The binder covers a largely nonpolar surface of a STAS/SEC14 domain-containing protein from Asticcacaulis, formed by helical segments and an adjoining loop, with some charged side chains among the hydrophobic ones. The binder is a nanobody (VHH), numbered sequentially along its chain rather than by an antibody scheme. All structures here are computed, so every effect on binding is a prediction rather than a measurement.

Target sequence: MRSRLIFSIDEEQKRITVRYIGDISGNEIVTELTKHLESVGDVWLYDMTFDMRRFEGFVPFEELARLAKHWATIAQGRDVGRKVAIVSNDPLVLARANAYSIEFPTRSFRIFQDMADADLWLDGELTESAAKLVS

Starting nanobody: QVQLQESGGGLVQPGGSLRLSCIASGRTDSINLIGWFRQVPGKERTFVSGIRWGDGTTYYVNSVKGRFTISRDRAKNTVYLQMNSLKPEDTAVYYCAAFPKNTLKDYWGQGTQVTVSS

This is the structural model for those sequences.
Amino acid sequence: MRSRLIFSIDEEQKRITVRYIGDISGNEIVTELTKHLESVGDVWLYDMTFDMRRFEGFVPFEELARLAKHWATIAQGRDVGRKVAIVSNDPLVLARANAYSIEFPTRSFRIFQDMADADLWLDGELTESAAKLVS
Amino acid sequence: QVQLQESGGGLVQPGGSLRLSCIASGRTDSINLIGWFRQVPGKERTFVSGIRWGDGTTYYVNSVKGRFTISRDRAKNTVYLQMNSLKPEDTAVYYCAAFPKNTLKDYWGQGTQVTVSS
């Protein structure tokens, strides 16, 4: 199996990690992600990391909008300030960096190039300098 | 708010060249990146090359590095993809796409067919 979505949950730390592998379609990503998120109790309390370093596909806006609409139904605004780390070197992901908060207005988004910096940010250990994304 | 028009596709033999053009109009001051994607029937669109509108930084997928060159003419709001040393696996519909600075909305042209066949 060359492409897949890997969903991991740490209930103690209230963290979800989603890894994208290969050229999985935007439709399959949103469908599978929605299914997994619905299975987690109090999922709006979780911080999330989206590891896209091995992602070879593209998620069209219409699929991101569908996810945003579904998330609003699940969370009902109870996720204010919860963090979403996106880990990628993809220039398209970087070009979209400022726009994620517009479609998911209750969550805090940051883009990182490696998992270690994302983890530090989720731990609350990154400062203002980390907002510039370490290369 | 952004309109895109591609041109320059066609049929070529392996080893040949094509130059694709993408003219952007409308709110072009809102663009962060313009790029080329390609799609083979039955598969999702995949990234080929992009250029950051503000500073001209270019990006390429590994399979086209050294063969394809993206460039822009800011005065004409046009992005070009020079495709050299074309291979049968480059056969696809090529789409121009624009990604604005402050929205996840993406804008697409209608596509232009590139066919590499002996």

In the starting model, CDR3 lies against target F58, F61 and the helix around R96, while CDR1 and CDR2 sit near target P91 and A95. Framework residues F37, F47 and W108 add aromatic contacts. Each step makes one edit to the parent, the best design so far.

## Step 1: L104R

L104R, in CDR3, ranks worse than the parent. The leucine nestles among target F61, L64, R96, A99, Y100 and E103, whereas the arginine variant cannot be placed reliably. This mostly hydrophobic pocket probably resists burying a charge, even with E103 nearby. The leucine stays.

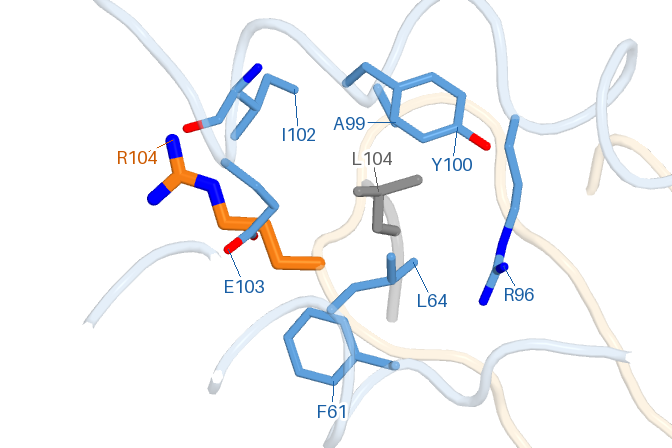
L104R laid onto the parent's pose, with the old side chain gray, the new one orange, and target F61, L64, R96, A99, Y100, I102 and E103 blue. These views use one predicted model apiece and draw its polar contacts as dashes; the discussion ignores those that don't recur across predictions.

## Step 2: N102Y

With N102Y in CDR3, the ranking is essentially unchanged. The asparagine only grazes target N98, A99 and I102, and the tyrosine rests against N98. That firmer contact brings no evident benefit, and the edit is not kept.

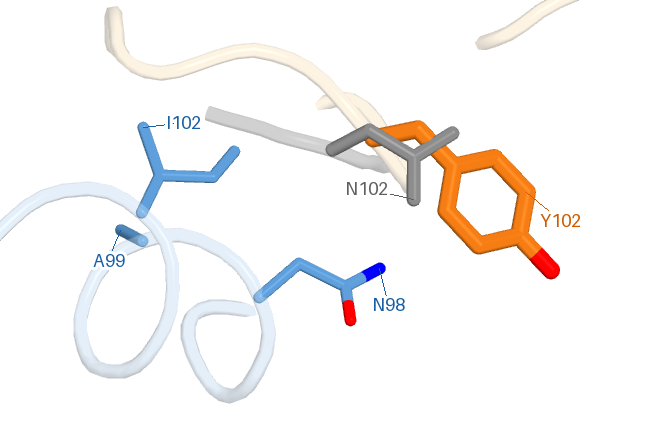
N102Y beside target N98, A99 and I102.

## Step 3: F99N

The CDR3 edit F99N is predicted to destabilize the complex. The phenylalanine lies against target F58 and L92; with asparagine, the model finds no dependable binding arrangement. A small polar amide is likely a poor substitute for a ring covering these nonpolar side chains, so F99 is retained.

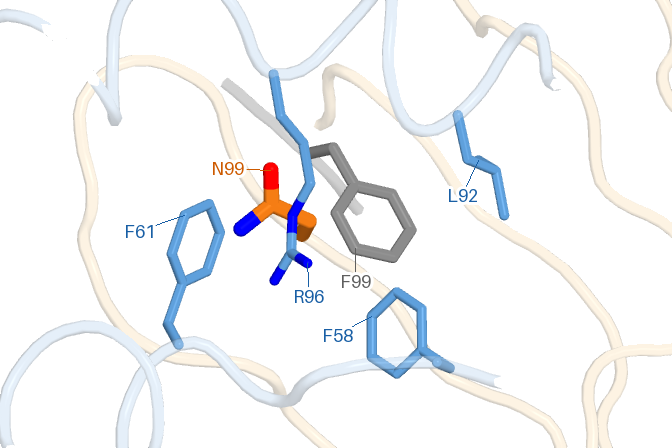
F99N with target F58, F61, L92 and R96.

## Step 4: K105M

K105M, also in CDR3, comes out about level with the parent. Lysine and methionine both lean on target F61, which suggests that the contact uses the aliphatic part of the side chain and has little need of the charge. The parent keeps its lysine.

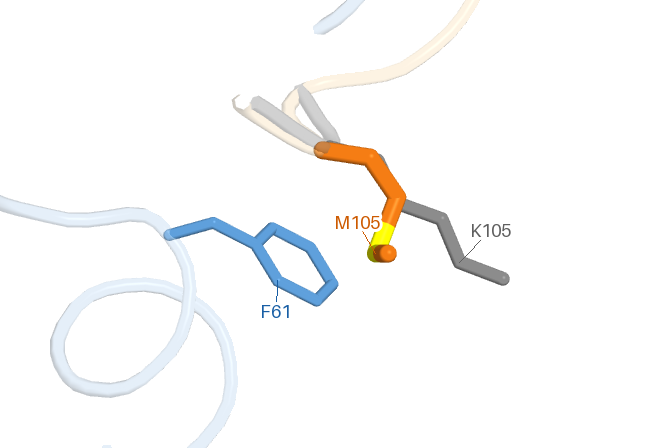
K105M next to target F61.

## Step 5: D106K

Reversing a CDR3 charge with D106K gives a design that is inferior by the score. The aspartate touches target F61, hydrogen-bonds to its backbone and forms a salt bridge with target R96. The lysine variant's placement is uncertain, plausibly because lysine cannot accept that hydrogen bond and would repel R96. The edit is dropped.

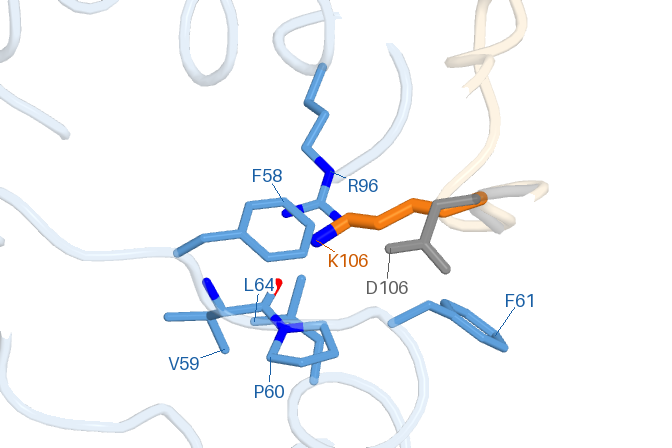
D106K overlaid on the parent's pose, with target F58, V59, P60, F61, L64 and R96.

## Step 6: L104K

The modelled interface deteriorates with L104K. The leucine's seat between target F61, L64 and the helix carrying A99 and Y100 gives way to a complex with no well-defined geometry. As with arginine, the likely cost is a positive charge in a hydrophobic hollow, and the parent stands.

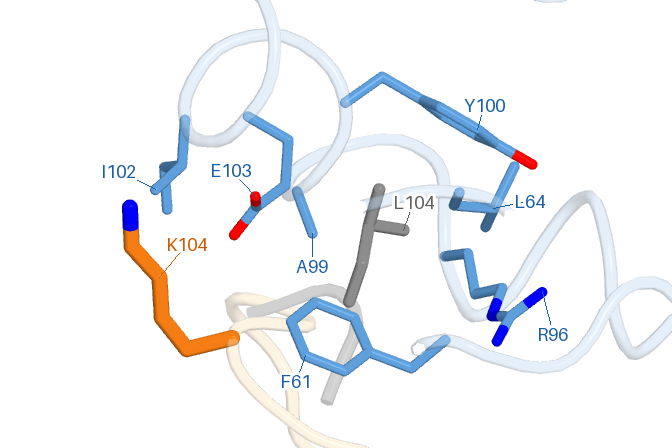
L104K superimposed on the parent's pose, among target F61, L64, R96, A99, Y100, I102 and E103.

## Step 7: D106E

D106E ranks far better and becomes the parent. Glutamate preserves the aspartate's contact with target F61, the hydrogen bond to that residue's backbone and the salt bridge with R96, and it also reaches target F58 and P60. The extra methylene seems to let the acid lie along the target loop while still meeting its polar partners. This apparently outweighs a close approach to the like charge of target E62.

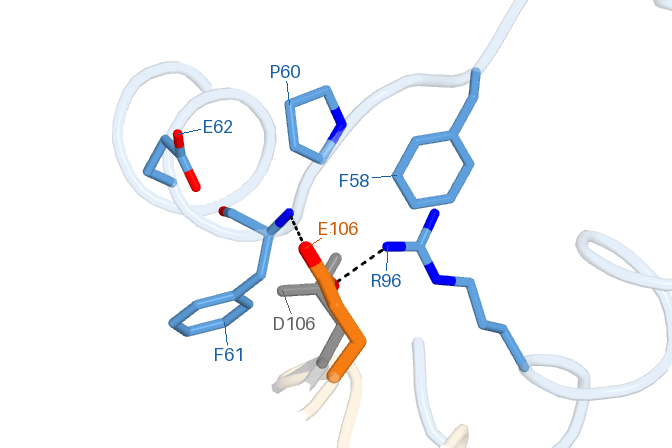
D106E with target F58, P60, F61, E62 and R96.

## Step 8: L33Y

In CDR1, L33Y is far inferior by the score. Leucine contacts target P91 and A95, while tyrosine contacts L92 and A95. Elsewhere, binder F47 loses target L92 and binder E106 loses target F58. The larger ring may disturb the seating of the surrounding interface, and L33 stays.

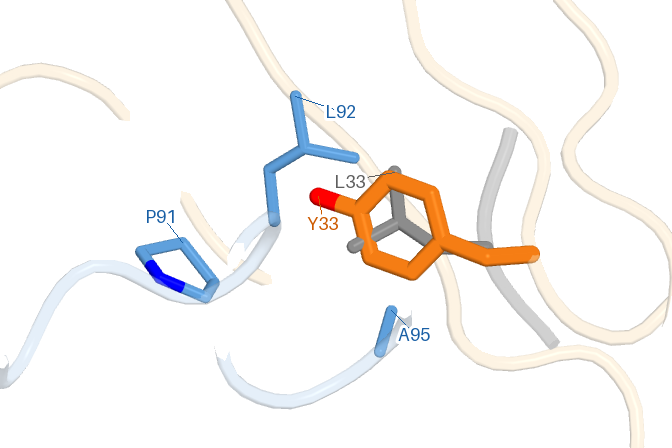
L33Y near target P91, L92 and A95.

## Step 9: K101F

K101F, in CDR3, is predicted to stabilize the complex and is carried forward alongside D106E. The lysine only brushes target N98 and A99, and the phenylalanine has no consistent target contact in this model. The contacts therefore do not explain the gain.

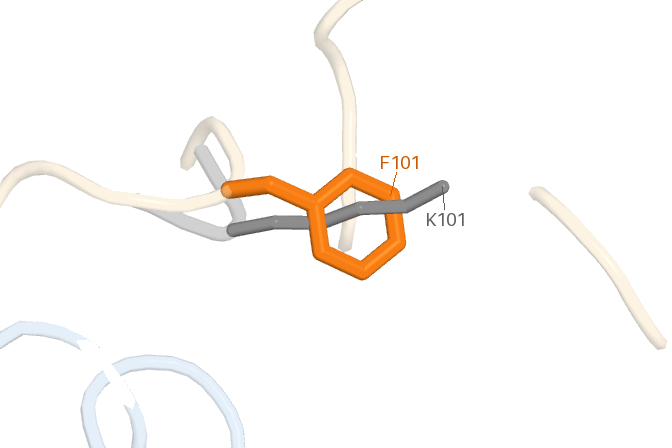
K101F, with no target residue close enough to be drawn.

## Step 10: N32D

With N32D in CDR1, the modelled interface deteriorates sharply. Asparagine rests on target A95 and hydrogen-bonds to its backbone, but aspartate hardly reaches that residue. A reasonable reading is that the amide donates a hydrogen bond that the similarly sized carboxylate cannot. The asparagine is kept.

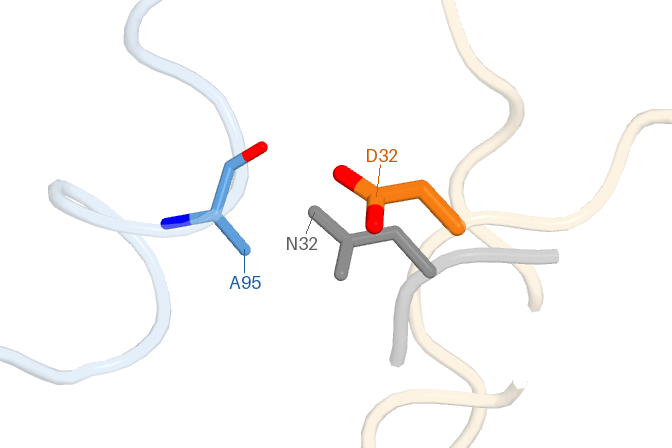
N32D beside target A95.

## Step 11: T103Y

T103Y ranks far worse and is discarded. This CDR3 threonine makes only glancing contact with target A99 and I102, yet tyrosine leaves the binder without a convincing placement. The bulky ring may crowd the helix, or the loop may depend on threonine for its shape; the contacts do not settle the matter.

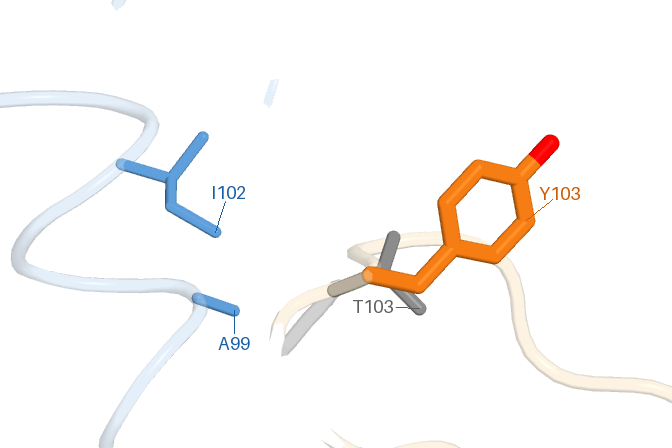
T103Y with target A99 and I102.

## Step 12: P100A

The CDR3 edit P100A is superior by the score and joins D106E and K101F in the parent. Proline has no persistent target contact and alanine just skims target F61, but the binder shifts on the surface. Binder Y59 gains target L94 and A95, and binder F99 gains target F61. Meanwhile, binder N32 loses both its hydrogen bond and its packing with target A95, and binder L33 leaves target P91. Removing the proline's backbone constraint may let CDR3 settle differently, which would make the benefit indirect.

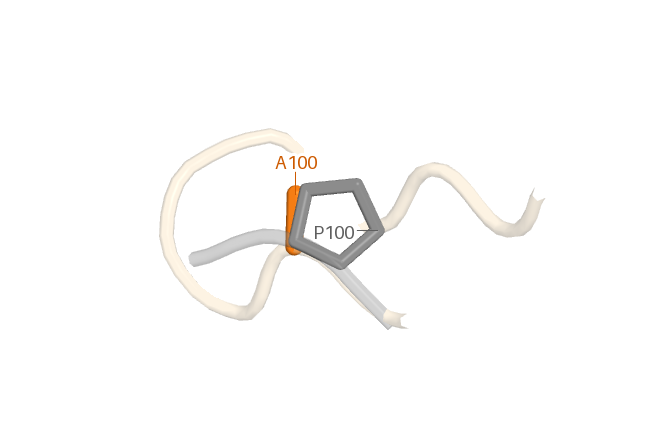
P100A, with the old binder laid onto the new pose and no target residue near enough to be drawn.

## Step 13: N102R

N102R makes no appreciable difference to the ranking and is not adopted. Asparagine and arginine alike only brush target I102 and E103, and no salt bridge to E103 appears. Together with the tyrosine result, this suggests a tolerant position at the rim of the interface.

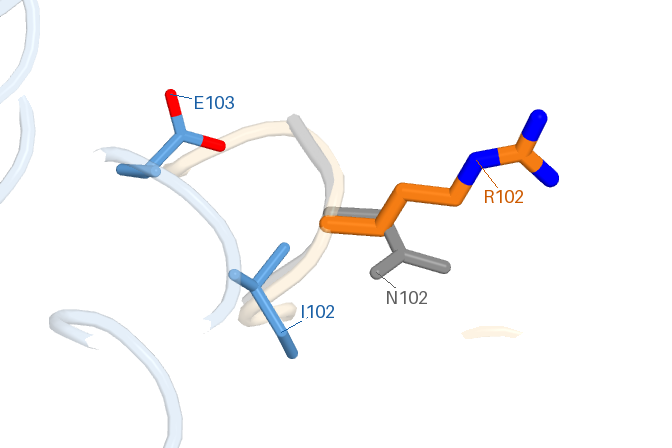
N102R near target I102 and E103.

## Step 14: D29S

The CDR1 edit D29S is about even with the parent by the score. Neither side chain holds a contact with the target. The salt bridge between binder E106 and target R96, absent from the current parent's model, reappears without a net advantage. D29 remains.

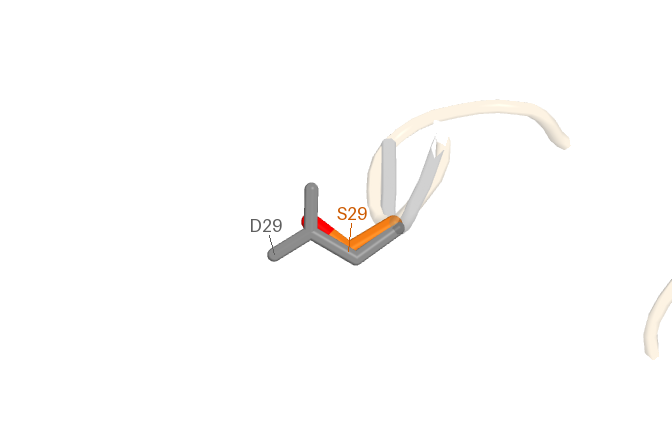
D29S, with no target residue within drawing range.

## Step 15: G54D

G54D, in CDR2, leaves the predicted stability much as it is. Neither glycine nor aspartate engages the target steadily, so the added charge probably faces solvent. The parent is unchanged.

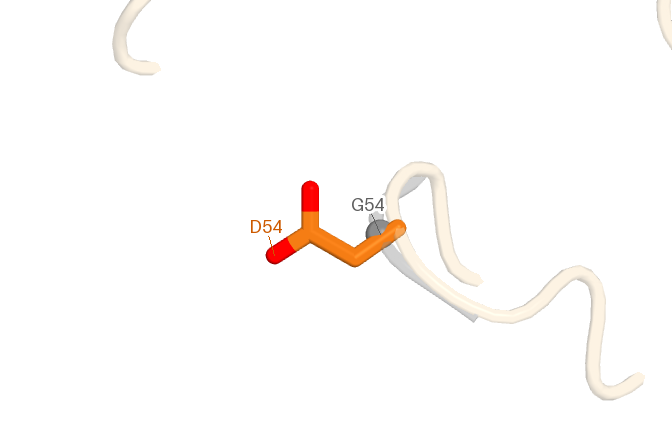
G54D, with no target residue close enough to show.

## Step 16: L104I

L104I is predicted to destabilize the complex severely and is rejected. In the current parent, leucine fits against target F61, L64, A65 and E103, while the isoleucine variant has no trustworthy docked position. Both side chains are nonpolar and equal in size, so branching next to the backbone probably spoils either the fit or the loop conformation. Hydrophobicity alone appears insufficient here.

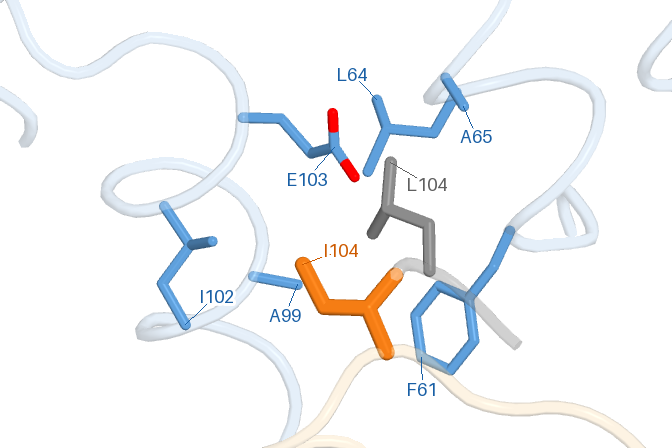
L104I with target F61, L64, A65, A99, I102 and E103.

## The resulting design and what the target favors

The best design carries P100A, K101F and D106E. It ranks far better than the start, and its interface is predicted with confidence.

Final nanobody: QVQLQESGGGLVQPGGSLRLSCIASGRTDSINLIGWFRQVPGKERTFVSGIRWGDGTTYYVNSVKGRFTISRDRAKNTVYLQMNSLKPEDTAVYYCAAFAFNTLKEYWGQGTQVTVSS

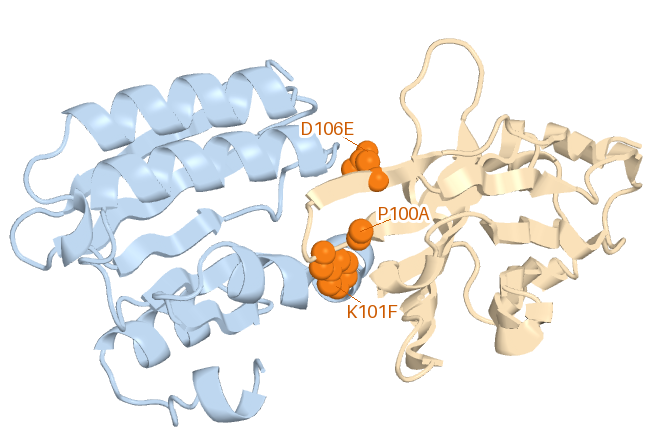
The whole final complex, with the target pale blue, the binder pale orange and the side chains that differ from the start as orange spheres.

The predictions favor a CDR3 built around target F61. Binder position 104 prefers leucine to every alternative tried, and position 99 prefers its aromatic ring to a small amide. Position 106 does best with glutamate, which lies on target P60 and F61 and hydrogen-bonds to the F61 backbone; its salt bridge with R96 comes and goes between models. Alanine is favored over proline at binder position 100, and phenylalanine over lysine at 101. In the final model, that phenylalanine does contact target F61, R96, N98 and A99.

Around this core, binder L33 and Y59 cover target A95, while framework F37, F47 and W108 together cover target F58, P91 and L92. Of these binder residues, only L33 is tested by an edit. The edits tried at binder positions 29, 54, 102 and 105 change little.

The predictions argue against positive charge at binder positions 104 and 106, isoleucine at 104, and bulky tyrosine at 33 or 103. They also disfavor aspartate at 32, at least in the pose where asparagine bonds to the target backbone.